The target is a MarR family protein from Alphaproteobacteria.

Target sequence: MQQPPLSARFGQQLGVVSTLYRGLIERLLAPHDVTWAQFTLLLHLARRGGPSRISEIAVAIELTQPAVTKVVQKFVNQRLVEVRRDDADARNRLVRITAEGMARLEAMQRSFGPVFVDLLQGWEELDLERLIADLTRLSEKLTALNDAERKR

Starting binder sequence: SKKEIVEAILDILIDEFDAIEKFMIRNGIITEEQRDELNDKFLDFIEAVQEDGGFTDEALDLFDDFLDFLEEIIEDYLESQEENQ

Modelled complex:
């Protein structure tokens, strides 16, 4: 039986890994009463290191703007994020993670530690570093492709 | 409490708007520029309700502005479909 093309094998494995990873993270988030959308929003703001517009967040985490608004409103009520109008253009609403939001994210990530130790056990450090670099390059290519498709 | 009731109503409105936006995007009814403006109007309404602590006349005027723009988008789309018949 002939082996599938590389593109098909790549797509199949990426899809399987993505599905399994999301399922694992969702189970780890359950004790914290945090959904995937909520977690990815906090993670995005933490990685960005600065304020983001709701439209930018929506693109970044693949949600509609109303869906992002719902998460933002909940997190404002919990003091995990804050919203300010842009000094340069008051129509722009800028969302940023608070110190309490950072602490909440870090506590969740710390609670994931034992599972990630098990997941990565048996991998050589150099191989993991190379995998991370390849995934980073892949994420940059996917971002560019998604941006191009959105502009069509 | 009043705050809890107001937040529950806003939650429902956000969910309904999300469904409407998805429908309009899927069916090509709304452009990206119209979507951004529509969302800006909705956010103005949300902020007014939160600042006022309820559905004041000012907040409801902003909601009417949102609905008027939504209606305009739909009417423009329907008019374009009639011209293509």
């Amino acid at each position: 039986m002939q082996q599938p093309p590389l593109s098909a094998r790549f797509g199949q494995q990426l899809g399987v890994v993505s599905t399994l990873y999301r399922g694992l993270i969702e189970r780890l988030l359950a004790p914290h009463d945090v959904t995937w959308a909520q977690f990815t929003l906090l993670l995005h703001l933490a990685r960005r290191g600065g304020p983001s517009r709701i439209s930018e967040i929506a693109v970044a985490i693949e949600l509609t703007q109303p869906a992002v608004t719902k998460v933002v409103q909940k997190f404002v009520n919990q003091r995990l994020v804050e919203v300010r109008r842009d000094d340069a253009d008051a129509r722009n609403r800028l969302v940023r993670i608070t110190a309490e939001g950072m602490a909440r994210l870090e506590a969740m990530q710390r609670s994931f530690g034992p599972v990630f130790v098990d997941l990565l056990q048996g991998w050589e450090e150099l191989d993991l570093e190379r995998l991370i670099a390849d995934l980073t390059r892949l994420s940059e290519k996917l971002t560019a492709l998604n941006d191009a498709e959105r502009k069509r | 409490s009043k705050k809890e009731i107001v937040e529950a109503i806003l939650d429902i409105l956000i969910d309904e708007f999300d469904a409407i936006e998805k429908f309009m995007i899927r069916n090509g009814i709304i452009t990206e520029e119209q979507r951004d403006e529509l969302n800006d109007k909705f956010l103005d309404f949300i902020e007014a309700v939160q600042e006022d602590g309820g559905f004041t006349d000012e907040a409801l005027d902003l909601f009417d502005d949102f609905l008027d723009f939504l209606e305009e988008i739909i009417e423009d789309y329907l008019e374009s479909q009639e011209e293509n018949q």

All structures and all changes in binding described here come from computational prediction, not from measurement.

The first step changes binder Leu43 to Trp, and the modelled interaction gets much weaker. In the starting design this leucine, on helix 2, rests against target Ile54, Thr69 and Arg93. With tryptophan the binder can no longer be placed reliably, so there are no new contacts to explain the loss. The larger ring is not tolerated as a lone edit to this sequence, and the starting design remains the current lead.

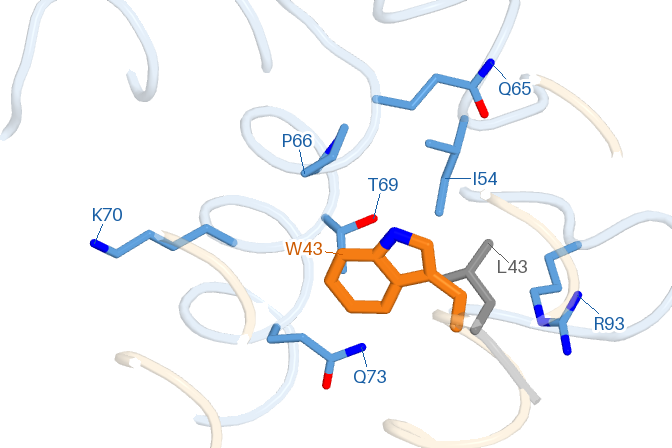
Binder Leu43 to Trp, overlaid on the earlier pose, with the old side chain in gray, the new one in orange and target residues, including Ile54, Thr69 and Arg93, in blue. Only one of the repeated predictions is pictured each time, with dashes for its possible hydrogen bonds; the description keeps to bonds found in a majority of the models.

Binder Asp44 to Asn and Glu47 to Lys, made together, weaken the modelled interaction sharply. Both original helix 2 residues form salt bridges with target Arg85 and Arg93, whereas the variant has no dependable binding position. Neutralizing one acid and reversing the charge of the other probably replaces attraction to these arginines with repulsion, although the share of each edit is unknown. Neither is kept.

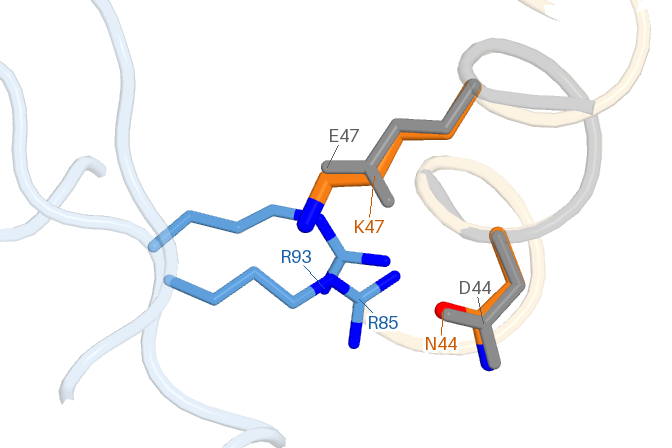
Binder Asp44 to Asn and Glu47 to Lys, overlaid on the earlier pose beside target Arg85 and Arg93.

Changing binder Glu32 to Asn leaves the modelled interaction about the same. The glutamate, on helix 2, only grazes target Arg150, and the asparagine makes no consistent contact. A charge at this fringe of the interface appears to contribute little. The current lead is unchanged.

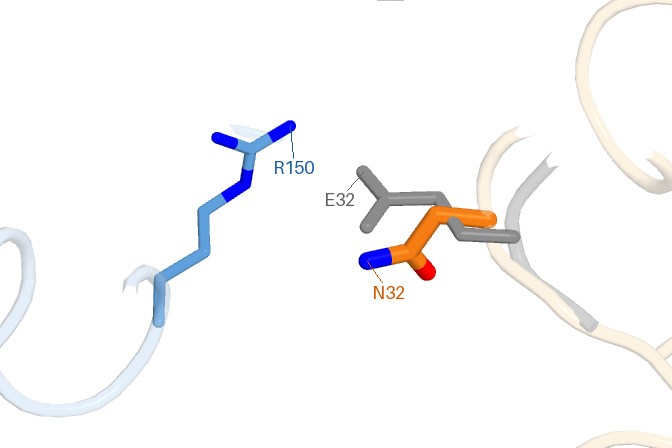
Binder Glu32 to Asn, with target Arg150.

With binder Asn39 to Val, the modelled interaction gets weaker. Asn39, on helix 2, lies against target Gln65, and once it is replaced the placement of the binder becomes uncertain. Valine is similar in size but has no polar group, so it may be a poorer neighbour for the glutamine's amide. The edit is dropped.

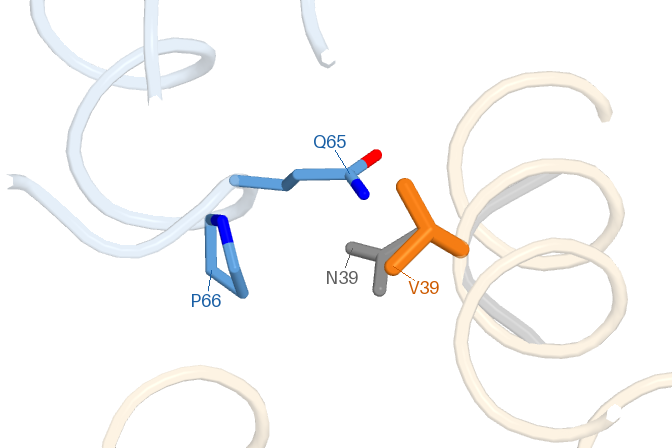
Binder Asn39 to Val, overlaid on the earlier pose near target Gln65 and Pro66.

The next step, binder Arg35 to Ile, makes the modelled interaction stronger. The arginine, on helix 2, has no lasting contact with the target, and the isoleucine just brushes target Gln65. Elsewhere, binder Glu47 stops packing against target Arg93. These small differences do not readily explain the gain. Removing a positive charge may help against a site rich in arginine and lysine, but that is an inference. The Ile35 variant becomes the current lead.

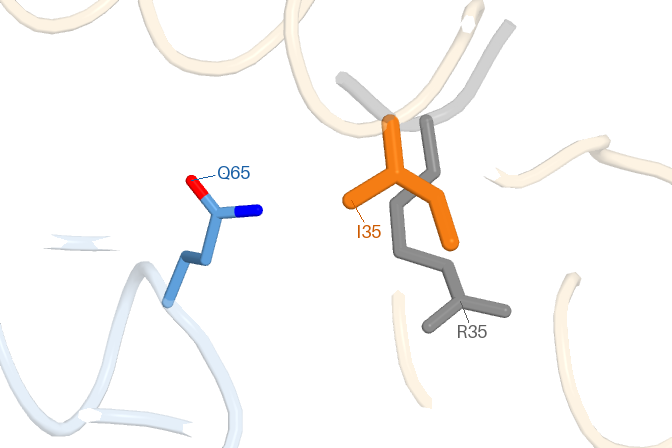
Binder Arg35 to Ile, with target Gln65.

When binder Asp18 to Glu is combined with Leu43 to Glu, the modelled interaction becomes far weaker. Asp18, on helix 1, hydrogen bonds to target Thr64 and sits against Pro66, while binder Leu43 covers target Ile54, Thr69 and Arg93. No reliable complex is predicted for the variant. Placing a carboxylate against an isoleucine is plausibly costly, and lengthening the acid at position 18 may also disturb the fit. This step cannot separate the two, and both are discarded.

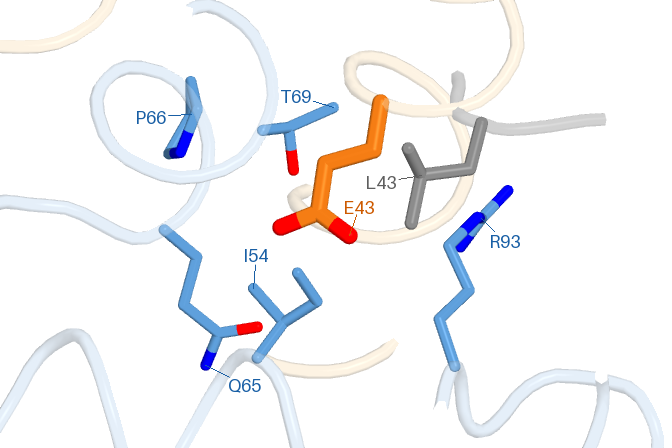
Binder Leu43 to Glu, with target Ile54, Gln65, Pro66, Thr69 and Arg93.

Binder Asp15 to Gln together with Asp18 to Ile gives a weaker modelled interaction. In the current lead, Asp15 forms a salt bridge with target Lys70, and Asp18 engages target Thr64 and Pro66. Neither replacement holds a consistent contact, and the binder adopts a different pose. The two acids probably help to position helix 1 through charge pairing and hydrogen bonding, though either loss could be responsible. Both aspartates stay.

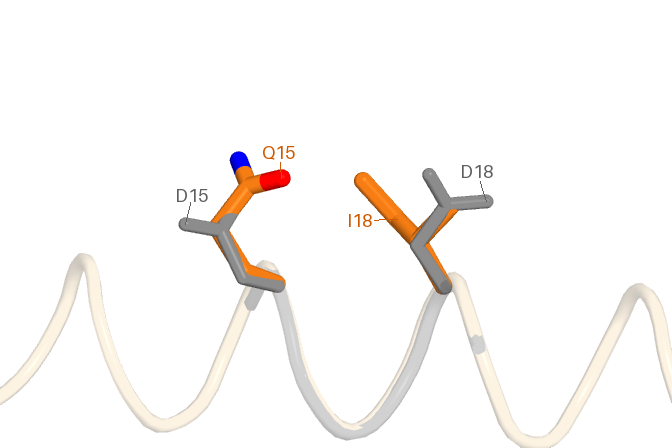
Binder Asp15 to Gln and Asp18 to Ile, with the old binder overlaid on the new pose and no target residue near enough to draw.

Pairing binder Glu32 to Asn with Leu43 to Trp strengthens the modelled interaction. Trp43 keeps the leucine's contacts with target Ile54, Thr69 and Arg93, extends to Val72, Gln73 and Val83, and hydrogen bonds to Thr69. Binder Asp40 also comes to rest against target Arg91, while position 32 gives up its faint contact with target Arg150. An indole offers a broad nonpolar face and a hydrogen bond donor, which would suit this partly polar patch.

The contacts point to tryptophan as the likelier source of the gain, yet on its own it greatly weakens the predicted binding of the starting design. Its effect therefore seems to depend on Ile35, Asn32 or both, for reasons the contacts do not reveal. Both edits join Ile35 in the current lead.

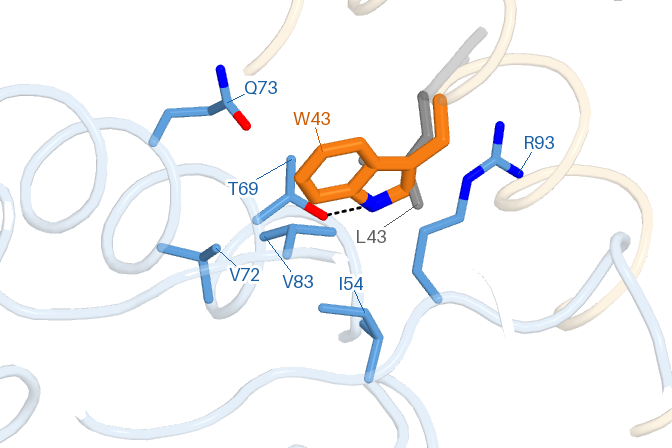
Binder Leu43 to Trp, with target Ile54, Thr69, Val72, Gln73, Val83 and Arg93.

After binder Ile46 to Leu, the modelled interaction is stronger. The isoleucine, on helix 2, only skims target Thr69 and Gln73, whereas the leucine settles against Gln73. Binder Asn39 also gains contact with target Pro66. The two side chains are isomers, so the benefit probably comes from shape, with the branch point moved one carbon away from the backbone. Leu46 is carried forward.

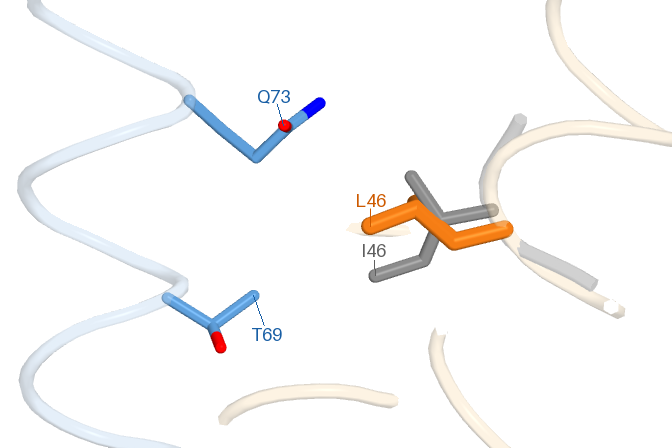
Binder Ile46 to Leu, with target Thr69 and Gln73.

Binder Asp11 to Glu makes no appreciable difference to the modelled interaction. The aspartate, on helix 1, hardly reaches target Lys70, while the longer glutamate lies against it and forms a salt bridge. That lysine already pairs with binder Asp15 in the current lead, which may be why another acidic partner adds so little. The edit is not adopted.

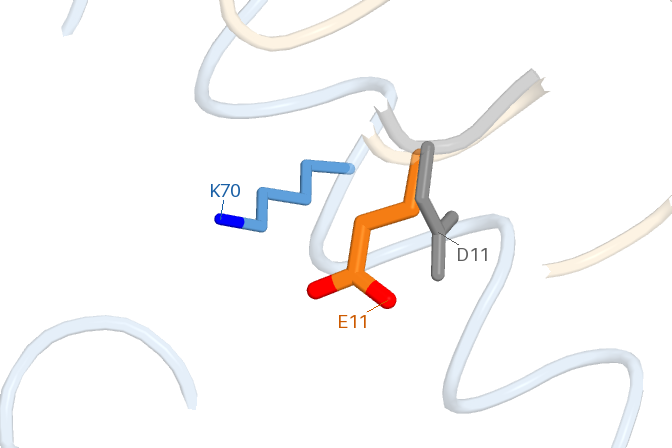
Binder Asp11 to Glu, with target Lys70.

Made alone, binder Asp18 to Glu leaves the modelled interaction much weaker. The glutamate preserves the hydrogen bond to target Thr64 and the packing against Pro66 and Ala67, and now packs against Thr64 too. Elsewhere, binder Ile14 gains contact with target Pro66, but binder Asp15 and Leu46 lose their packing against target Lys70 and Gln73, respectively. The extra methylene may nudge the binder out of its fit, although the contacts explain the size of the loss only in part. Asp18 is retained.

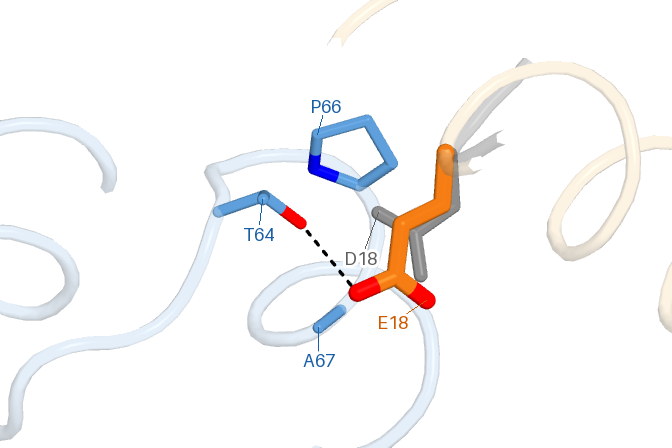
Binder Asp18 to Glu, with target Thr64, Pro66 and Ala67.

The edit of binder Asn39 to Phe greatly weakens the modelled interaction. Asn39 fits against target Gln65 and Pro66, and with phenylalanine the prediction no longer settles on a trustworthy arrangement. Taken with the valine result, this suggests that nonpolar side chains are poorly suited here, and that bulk may add to the cost. The current lead stands.

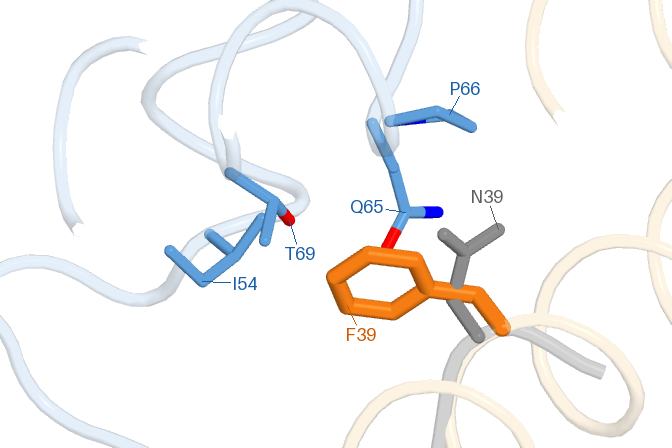
Binder Asn39 to Phe, with target Ile54, Gln65, Pro66 and Thr69.

With binder Asp40 to Gly, the modelled interaction holds roughly steady. Asp40, on helix 2, leans on target Arg91 and forms a salt bridge with Arg93, while glycine makes only glancing contact with either. The salt bridge seems dispensable, perhaps because binder Asp44 and Glu47 also pair with target Arg93. The edit brings no gain and is left out.

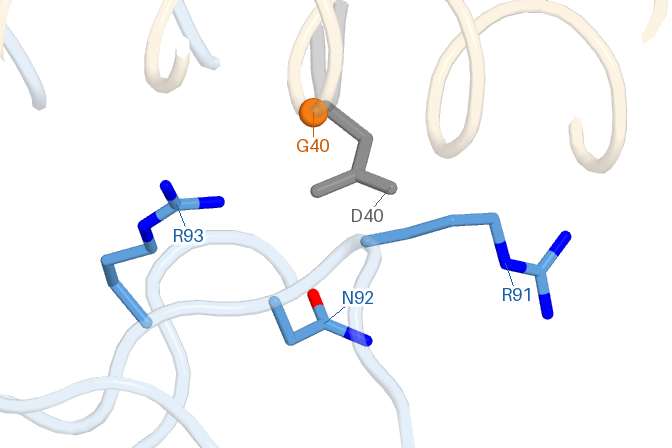
Binder Asp40 to Gly, with target Arg91, Asn92 and Arg93.

The following step makes two binder edits, Asp15 to Lys and Asp36 to Glu, and the modelled interaction gets far weaker. The salt bridge from Asp15 to target Lys70 and the hydrogen bond from Asp36, on helix 2, to target Gln65 both disappear, and neither new residue finds a stable partner. The binder shifts, so that its Ile14, Phe17 and Asp18 lose interactions with target Lys70, Pro66 and Thr64, respectively. Binder Glu7 and Leu10 now meet target Asn77, and binder Lys3 lies near the like charge of target Arg79. Repulsion between the new lysine and target Lys70 is a plausible cause, but the longer acid at position 36 may contribute. Neither edit is kept.

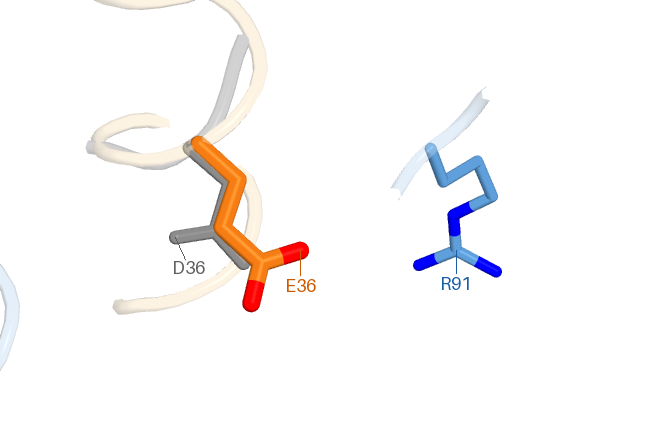
Binder Asp36 to Glu, with the old binder overlaid on the new pose and target Arg91 drawn.

Binder Phe17 to Tyr leaves the modelled interaction essentially unchanged. Either ring, projecting from helix 1, rests on target Pro66. Binder Asn39 trades its contact with that proline for a hydrogen bond to target Thr69, and binder Asp15 stops packing against target Lys70. Aromatic faces often pair well with proline, and the added hydroxyl appears to bring no net benefit. The current lead keeps Phe17.

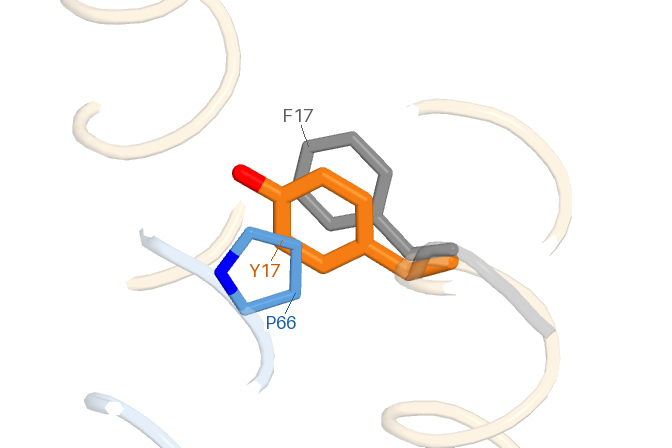
Binder Phe17 to Tyr, with target Pro66.

Combining binder Asn39 to Thr with Gln50 to Asn yields a modelled interaction of about the same strength. Where Asn39 touches target Gln65 and Pro66, threonine packs against Gln65 and hydrogen bonds to it. Farther along helix 2, Asn50 turns a marginal contact with target Gln73 into a hydrogen bond. Binder Glu7 also gains a hydrogen bond to target Asn77, and binder Phe42 meets target Thr69. A small polar residue thus seems acceptable at position 39, at least in this pairing, but the added contacts give no overall advantage. The pair is not carried forward.

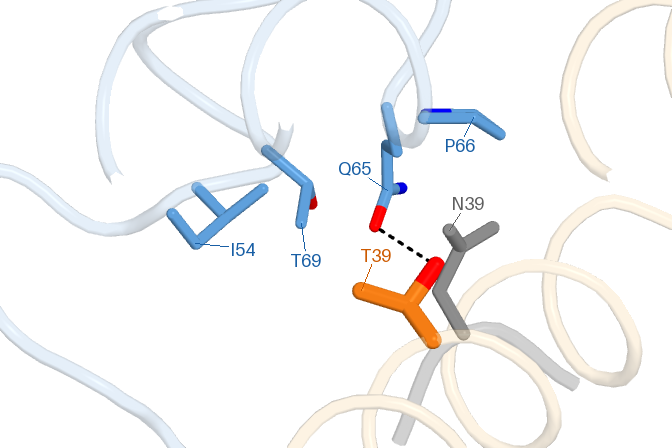
Binder Asn39 to Thr, with target Ile54, Gln65, Pro66 and Thr69.

On changing binder Leu46 to Tyr, the modelled interaction becomes much weaker. Tyrosine still lies against target Gln73, and binder Ile14 gains contact with target Pro66 and Thr69, so the contacts do not account for the loss. One possibility is that the long, rigid ring fits poorly in a space that suits leucine. Leu46 stays.

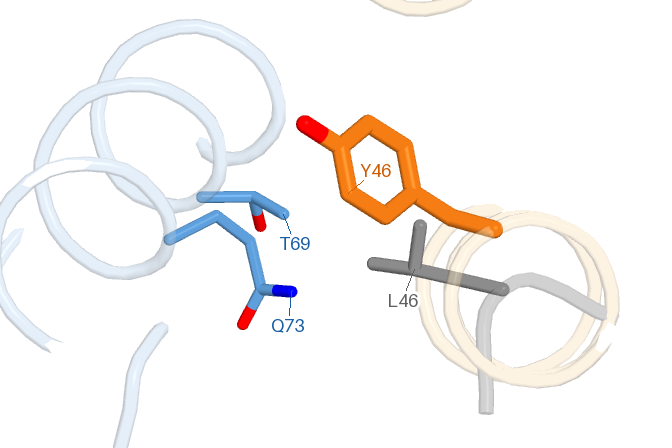
Binder Leu46 to Tyr, with target Thr69 and Gln73.

Binder Asp15 to Ser, made alongside Asn39 to Arg, severely weakens the modelled interaction. In the current lead, Asp15 pairs with target Lys70 and Asn39 sits against target Gln65 and Pro66, but the variant cannot be positioned with any certainty. Serine cannot form the salt bridge, and arginine brings bulk and positive charge to an already basic site. Either or both could explain the result, and neither is adopted.

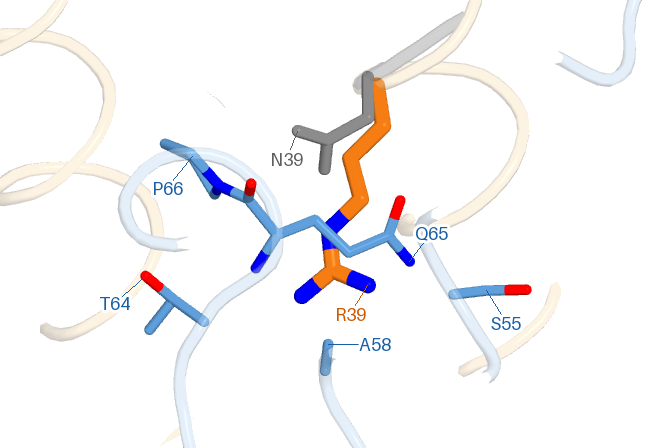
Binder Asn39 to Arg, overlaid on the earlier pose near target Ser55, Ala58, Thr64, Gln65 and Pro66.

The best design overall carries Glu32 to Asn, Arg35 to Ile, Leu43 to Trp and Ile46 to Leu, all on helix 2. Its modelled interaction is much stronger than that of the starting design, and its interface is predicted with confidence.

Final binder sequence: SKKEIVEAILDILIDEFDAIEKFMIRNGIITNEQIDELNDKFWDFLEAVQEDGGFTDEALDLFDDFLDFLEEIIEDYLESQEENQ

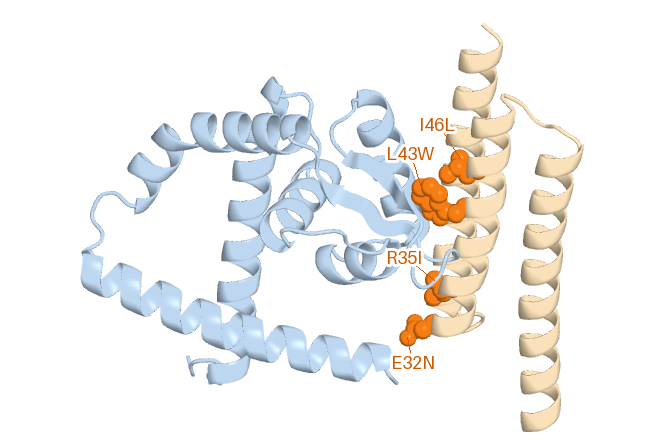
The whole final complex, with the target in pale blue, the binder in pale orange and the side chains that differ from the start as orange spheres.

Against this target, the predictions favor two helices that combine well-placed acids with closely fitted nonpolar side chains. On helix 1, binder Asp15 pairs with target Lys70, against which binder Ile14 also packs. Position 18 is best served by aspartate, which hydrogen bonds to target Thr64, and even glutamate is a poor substitute. An aromatic ring at position 17, either Phe or Tyr, covers target Pro66 alongside binder Glu21, while binder Lys22 rests on target Thr64.

On helix 2, the predictions favor acids at positions 44 and 47, facing target Arg85 and Arg93, and Asp36 with a small polar residue at position 39, facing target Gln65. Tryptophan at position 43 spans target Ile54, Thr69, Val83 and Arg93, but its advantage appears only in the design that also has Asn32 and Ile35. Isoleucine is preferred to arginine at position 35, and leucine to isoleucine or tyrosine at position 46, beside target Gln73.

The changes to avoid, by these predictions, are a longer acid at binder position 18, nonpolar or bulky residues at 39 and tyrosine at 46. Variants that remove or reverse the charges at 15, 44 and 47, or put an acid at 43, also fare poorly, though that evidence comes only from paired edits. Positions 11, 32, 40 and 50 tolerate the substitutions tried, and an extra salt bridge or hydrogen bond does not by itself strengthen the modelled interaction.